Mutating a minibinder against D-ribose pyranase

The target was a bacterial D-ribose pyranase.

Target sequence: MTETGILNRDIAAELARMGHTDRLLIADAGLAIPDSTRVIDLSLAENVPTAVDVLKELLKHFSVEGIILSQATLDVSPSREREFKACFPPELPCQVVGHPYFRDELTRQVKFAIRTGDFTANSNIILISAGGPRWYCEKS

Starting binder sequence: GPRPPKSPAEREAARKAMQRKYAALQAELEALSARGPSATPEDYQELLRKLRQLDIDYDYEMQ

Computed backbone of the complex, before any changes:
Amino acid sequence: MTETGILNRDIAAELARMGHTDRLLIADAGLAIPDSTRVIDLSLAENVPTAVDVLKELLKHFSVEGIILSQATLDVSPSREREFKACFPPELPCQVVGHPYFRDELTRQVKFAIRTGDFTANSNIILISAGGPRWYCEKS
Amino acid sequence: GPRPPKSPAEREAARKAMQRKYAALQAELEALSARGPSATPEDYQELLRKLRQLDIDYDYEMQ
């Protein structure tokens, strides 16, 4: 059994290689991702899976110390911004950056990316690893 | 040549226009999905192409 509990073996392997401050991108169906970036493509069909589906599963087994969002998400898909933020405590650092910088520069700086089938525009989020095997769990 | 920067009012108008375009595309997706088996893979690929084009248009309009 894998330590992460993630069934996709490629994702489980990449999570095991993540170090402190390494970055992971969860991308919608349309985001341009450079060929130099390792992409694990989970898209099966429209909205299968969504970016939120993938995020929720990863957070069961992956510790996050911060997130990065594109201004495009805030500008045109604020409900998705709220859904992403609802997965984290409100004090978790959240950086908002310009969309060209997100798409053209930050997508080159992630350890790997997960492509989803999400057709909701700008359903993209970068996760910053807390380092080591740490749980991030929403506490009630 | 380079475009002059948008004023705050012009930028907000551009944001709203882009939001309407994204909302219209979402409505197209919902209509396509409602067609069930008569929706083709080519129909979905066209929507994906439109989504990618709006991403480009956003950069231009929101400078």

All structures and outcomes below are computed predictions, and none has been confirmed by experiment.

The first trial changed binder tyrosine 58 to phenylalanine, and the modelled interaction got weaker than that of the reference, the best design so far. From the binder's second helix, Tyr58 had packed against target Ala72, Asp75, Val76 and His99 and hydrogen bonded to Asp75. The variant could not be placed reliably. Phenylalanine lacks only the hydroxyl, so that hydrogen bond probably mattered.

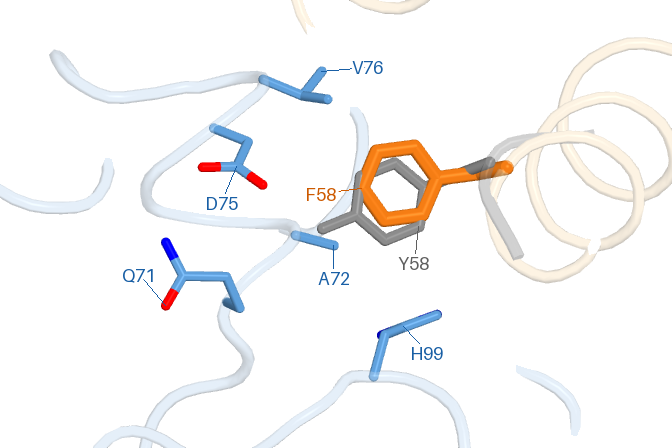
Tyrosine 58 to phenylalanine near target Ala72, Asp75, Val76 and His99, with the old side chain gray, the new one orange and target residues blue. In every panel, a dashed line is a polar contact in that particular model; the text goes by what most predictions agree on, which may be fewer bonds.

Changing binder aspartate 55 to tyrosine was predicted to be deleterious. Asp55, in the second helix, had rested against target His99, hydrogen bonded to it and formed a salt bridge with target Arg103. With tyrosine, the binding mode became uncertain. A bulky, uncharged ring may fit this polar site poorly.

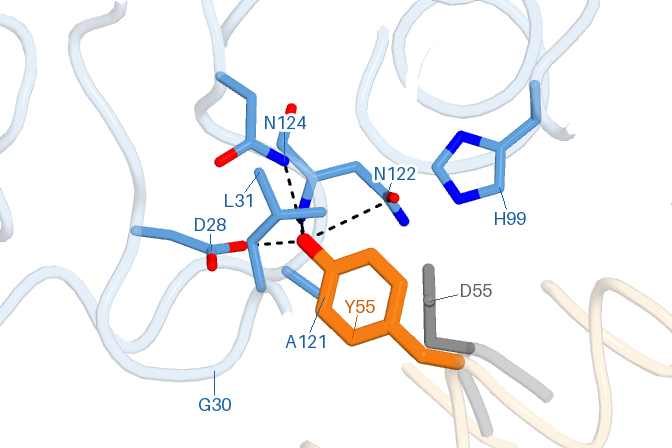
Aspartate 55 to tyrosine near target Asp28, His99 and Asn122.

With binder tyrosine 44 mutated to histidine, the modelled interaction weakened. Tyr44, also in the second helix, had leaned on Glu46 in a target loop and hydrogen bonded to it. The variant had no dependable placement, perhaps because the smaller ring covered that glutamate less well.

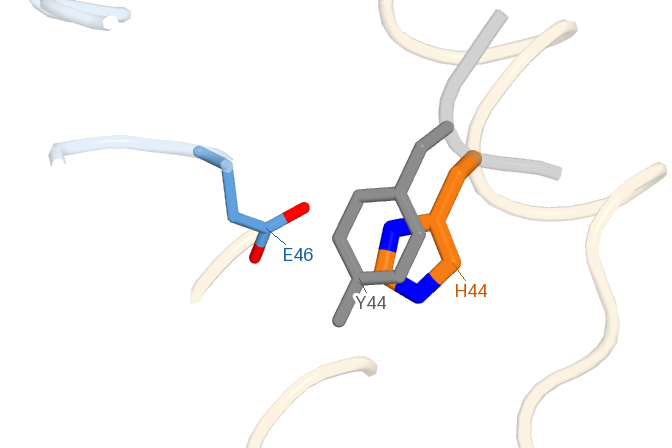
Tyrosine 44 to histidine beside target Glu46.

The mutation of binder glutamine 26 to glutamate was predicted to be neutral and was not kept. Gln26, in the first helix, had only grazed target Phe119 and Thr120, and Glu26 similarly brushed Thr120 and Ala121. Such light contact apparently gave the new charge little to help or disturb.

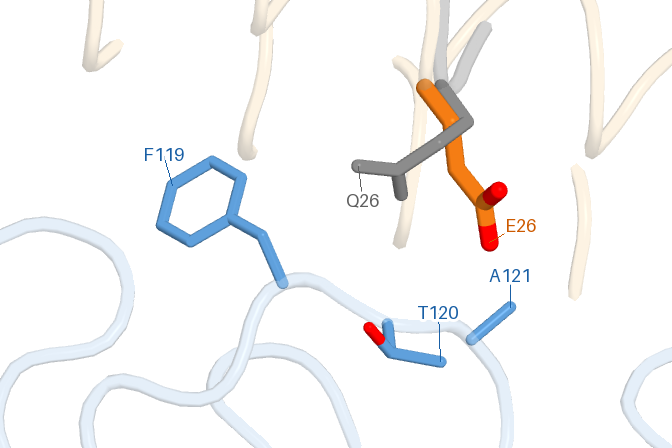
Glutamine 26 to glutamate near target Phe119, Thr120 and Ala121.

The fifth trial combined binder methionine 18 to phenylalanine, leucine 51 to tyrosine, aspartate 55 to tyrosine and methionine 62 to leucine. The modelled interaction got weaker. Met18 and Met62 had made only glancing contact with target Val76 and Asp75, respectively, while Leu51 had packed against target Ala121. No reliable arrangement emerged. Tyr55 had already been unfavorable alone and might account for the result, leaving the other mutations unjudged.

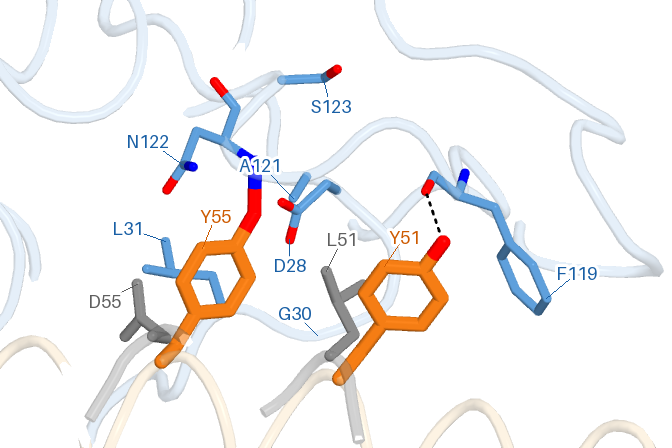
Aspartate 55 to tyrosine and leucine 51 to tyrosine near target Asp28, Phe119, Ala121 and Asn122.

Mutating binder tyrosine 58 to tryptophan was predicted to be deleterious, though with some doubt. The variant's position on the target was unclear. Tryptophan can donate a hydrogen bond, but its larger ring holds the donor elsewhere. Together with the phenylalanine result, this suggested that the site around target Asp75 and Val76 suited both tyrosine's shape and its hydroxyl.

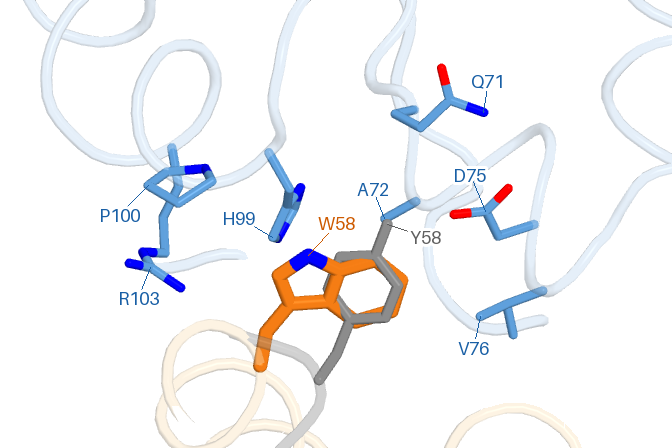
Tyrosine 58 to tryptophan near target Ala72, Asp75, Val76 and His99.

Binder leucine 48 to tyrosine made the modelled interaction weaker. From the second helix, Leu48 had nestled against Ala29 and Phe119, nonpolar residues on separate target loops. The variant did not settle into a credible complex. Tyrosine may have been too long or too polar for that spot.

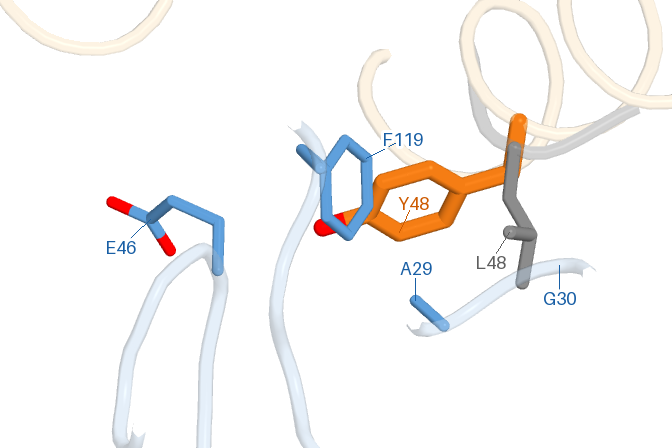
Leucine 48 to tyrosine, overlaid on the reference pose, near target Ala29, Gly30 and Phe119.

When binder leucine 47 became isoleucine, the effect was predicted to be deleterious. Leu47, in the second helix, had scarcely reached target Phe119, so its contacts did not explain why the binding mode became uncertain. Isoleucine branches close to the backbone and may have suited the helix less well.

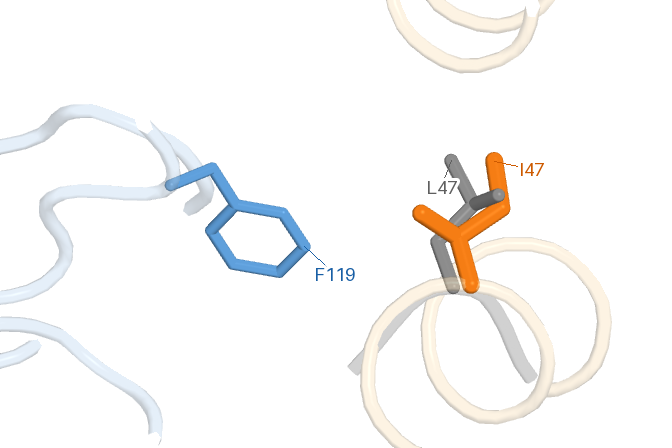
Leucine 47 to isoleucine, overlaid on the reference pose, beside target Phe119.

The ninth trial changed binder lysine 16 to leucine, tyrosine 22 to histidine, serine 33 to asparagine and aspartate 55 to glutamate. The modelled interaction got much stronger, and this design became the reference. In the first helix, His22 kept the packing that Tyr22 had made with target Val76 and Ala121, added Thr120 and hydrogen bonded to the Ala121 backbone. Nearby, binder Gln19 now packed against target Val76 and hydrogen bonded to the Asp75 backbone, while binder Gln26 bonded to the target's Phe119 backbone. The smaller ring may have let this helix sit closer.

Other changes looked less helpful. Binder position 16 had no stable target contact before or after, and Asn33 lost the faint contact of Ser33 with target Glu46. Glu55 gave up the contacts with target His99 and Arg103 and lay near the like charge of target Asp28. Binder Arg15 and Tyr44 also lost their hydrogen bonds to the target's Asp75 backbone and Glu46, respectively, so those bonds were evidently dispensable here. His22 offered a plausible explanation for the gain, but no mutation was tested separately.

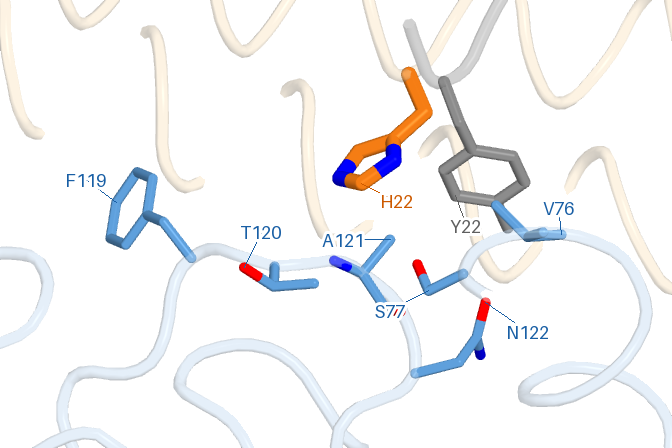
Tyrosine 22 to histidine near target Val76, Thr120 and Ala121.

Next came binder histidine 22 to tyrosine, glutamine 26 to arginine, glutamate 55 to tyrosine and aspartate 59 to asparagine. Together they were predicted to be strongly deleterious, and the complex could not be modelled with confidence. The set replaced His22 and Gln26, which had hydrogen bonded to the target's backbone, and removed the charge that paired binder Asp59 with target Arg103. It also brought back Tyr55. Any of these could have contributed.

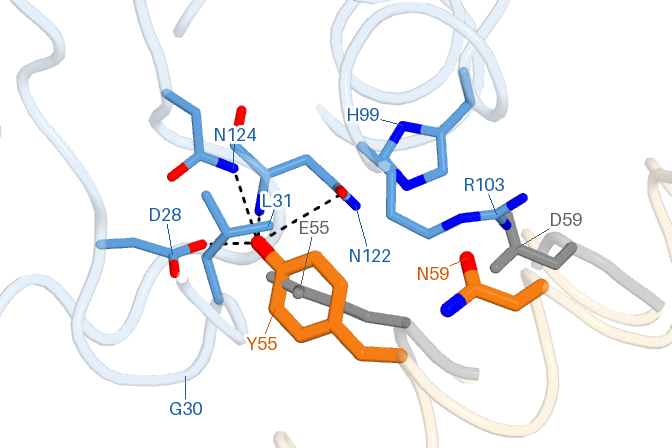
Glutamate 55 to tyrosine and aspartate 59 to asparagine near target Asp28, His99 and Arg103.

With binder leucine 25 to alanine, leucine 29 to glutamate, leucine 47 to lysine and tyrosine 58 to arginine, the modelled interaction got far weaker. All these leucines had bordered target Phe119, with Leu29 packing against both it and target Glu46. The variant lacked a reliable placement. Charges beside a nonpolar ring, repulsion between binder Glu29 and target Glu46, and the loss of Tyr58 were all possible causes.

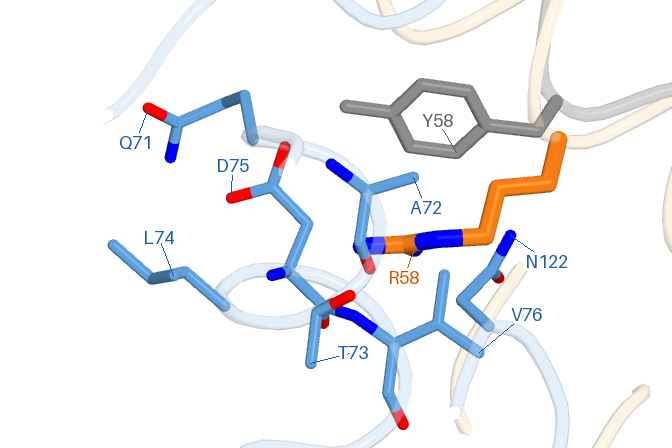
Tyrosine 58 to arginine, overlaid on the reference pose, near target Ala72, Asp75 and Val76.

The twelfth trial joined binder arginine 15 to histidine, glutamate 55 to leucine, tyrosine 58 to methionine and aspartate 59 to leucine. It was predicted to be highly deleterious, with no clear binding mode. Arg15 and Tyr58 had both contacted target Asp75, and Asp59 had paired with target Arg103. Leucine and methionine side chains cannot replace such polar bonds, which might have outweighed any relief from removing the charge of Glu55 near target Asp28.

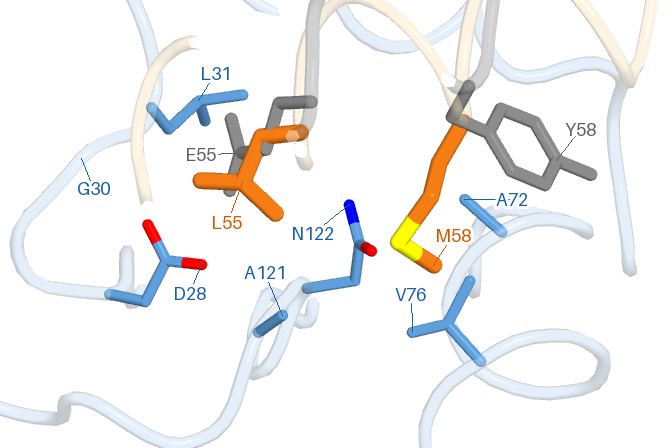
Tyrosine 58 to methionine and glutamate 55 to leucine, overlaid on the reference pose, near target Asp28, Val76 and Asn122.

Changing binder leucine 54 to phenylalanine greatly weakened the modelled interaction. Leu54, in the second helix, had only skimmed target Ala121, and the variant could not be positioned with certainty. That slight contact did not explain the result, although a rigid ring might have crowded the interface or the binder's own helices.

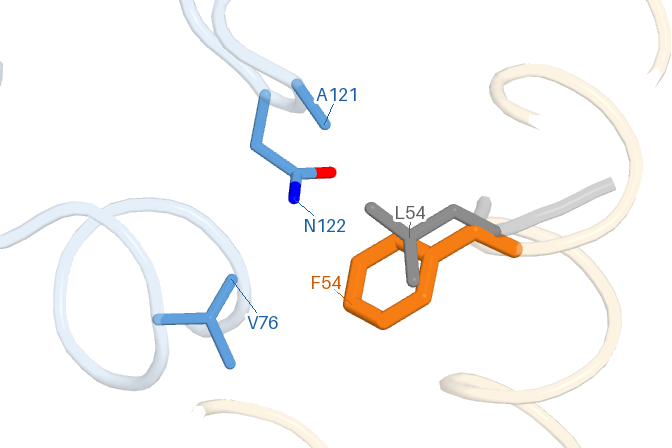
Leucine 54 to phenylalanine near target Val76, Ala121 and Asn122.

Binder aspartate 59 to tyrosine was predicted to be strongly deleterious. At this second-helix position, the salt bridge to target Arg103 gave way to packing against target Pro100. Binder Leu54 gained packing with target Ala121, while binder His22 lost it with target Thr120. The added nonpolar contact apparently could not replace the charge pair, consistent with the earlier sets that neutralized position 59.

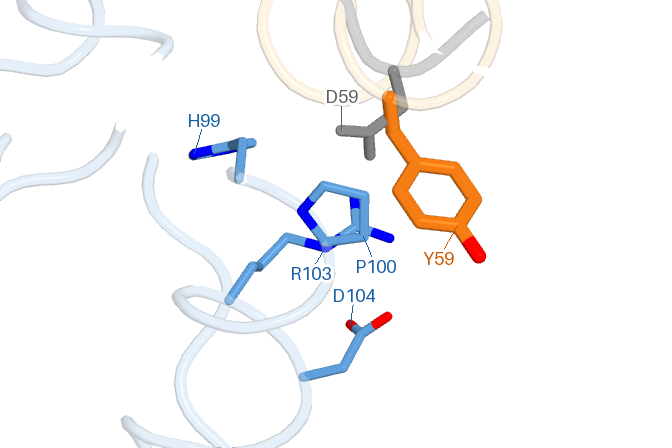
Aspartate 59 to tyrosine near target His99, Pro100 and Arg103.

The modelled interaction got much weaker when binder leucine 25 alone became alanine. Leu25, in the first helix, had touched target Phe119 only lightly, and Ala25 made no lasting contact. Across the binder, Leu51 lost its packing with target Ala29 and Ala121, although binder Asp59 gained some with target Pro100. Leu25 may therefore have supported the arrangement of the helices, a role its own target contact would not reveal.

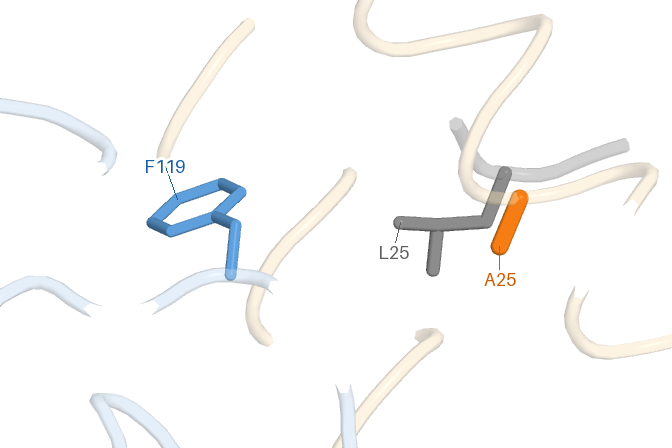
Leucine 25 to alanine beside target Phe119.

Mutating binder leucine 47 to glutamine was predicted to be beneficial, and the variant became the reference. Gln47 packed against target Phe119, which leucine had hardly reached, and binder Asn33 gained a hydrogen bond to target Glu46. Unlike isoleucine, glutamine is unbranched near the backbone and sits comfortably in helices. It may have reached the ring while leaving its uncharged polar tip in water.

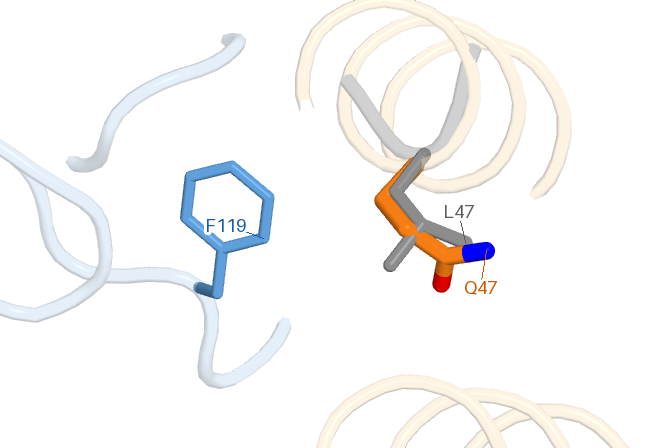
Leucine 47 to glutamine beside target Phe119.

Binder isoleucine 56 to aspartate strengthened the modelled interaction and was kept in the new reference. Neither side chain at this second-helix position had a persistent target contact. Elsewhere, binder Asp59 gained packing with target Pro100, and binder Gln47 lost its packing with target Phe119. The contacts gave no clear explanation, though a charged residue might suit an outward-facing position better than a hydrophobic one.

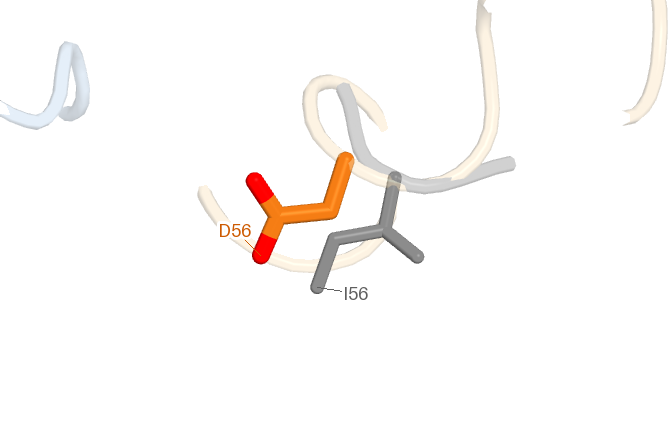
Isoleucine 56 to aspartate, with no target residue close enough to be drawn.

That design was the best overall, with a confidently predicted interface and a much stronger modelled interaction than the starting binder. It carried Leu16, His22, Asn33, Gln47, Glu55 and Asp56. Its Glu55 still lay near target Asp28 but also hydrogen bonded to the target's Asn122 backbone.

Final binder sequence: GPRPPKSPAEREAARLAMQRKHAALQAELEALNARGPSATPEDYQEQLRKLRQLEDDYDYEMQ

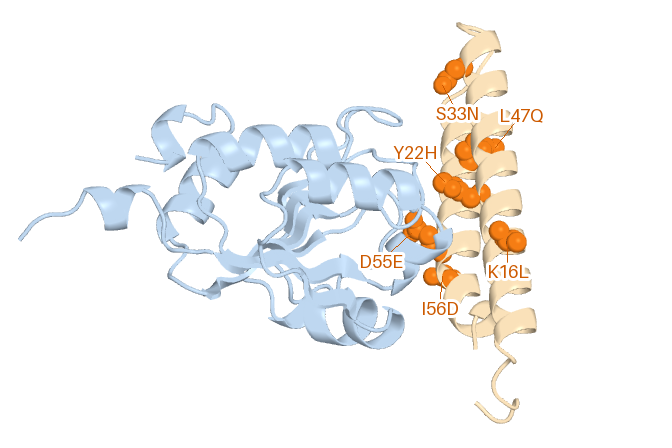
The final complex, with the target pale blue, the binder pale orange and the side chains that differ from the start shown as orange spheres.

Against this target, the predictions favored tyrosine at binder position 58, packed among target Ala72, Val76 and His99 and hydrogen bonded to Asp75. They also favored an acidic residue at binder position 59, facing target Arg103. In the best design, the first helix supplied Arg11 for a salt bridge to target Asp75 and Arg15 to pack against it. Its Gln19, His22 and Gln26 hydrogen bonded to the target backbone at Asp75, Ala121 and Phe119, respectively, though their separate contributions remained unknown.

Around target Phe119, the preferred designs kept leucines at binder positions 29, 48 and 51, with Leu25 and Leu54 close by and Tyr44 against target Glu46. Glutamine was favored at binder position 47 and aspartate at 56, and either acidic residue was accommodated at 55. The predictions argued against aromatic replacements at binder positions 48, 54, 55 and 59, against isoleucine at 47, and against shrinking Leu25 or Tyr44 or replacing Tyr58.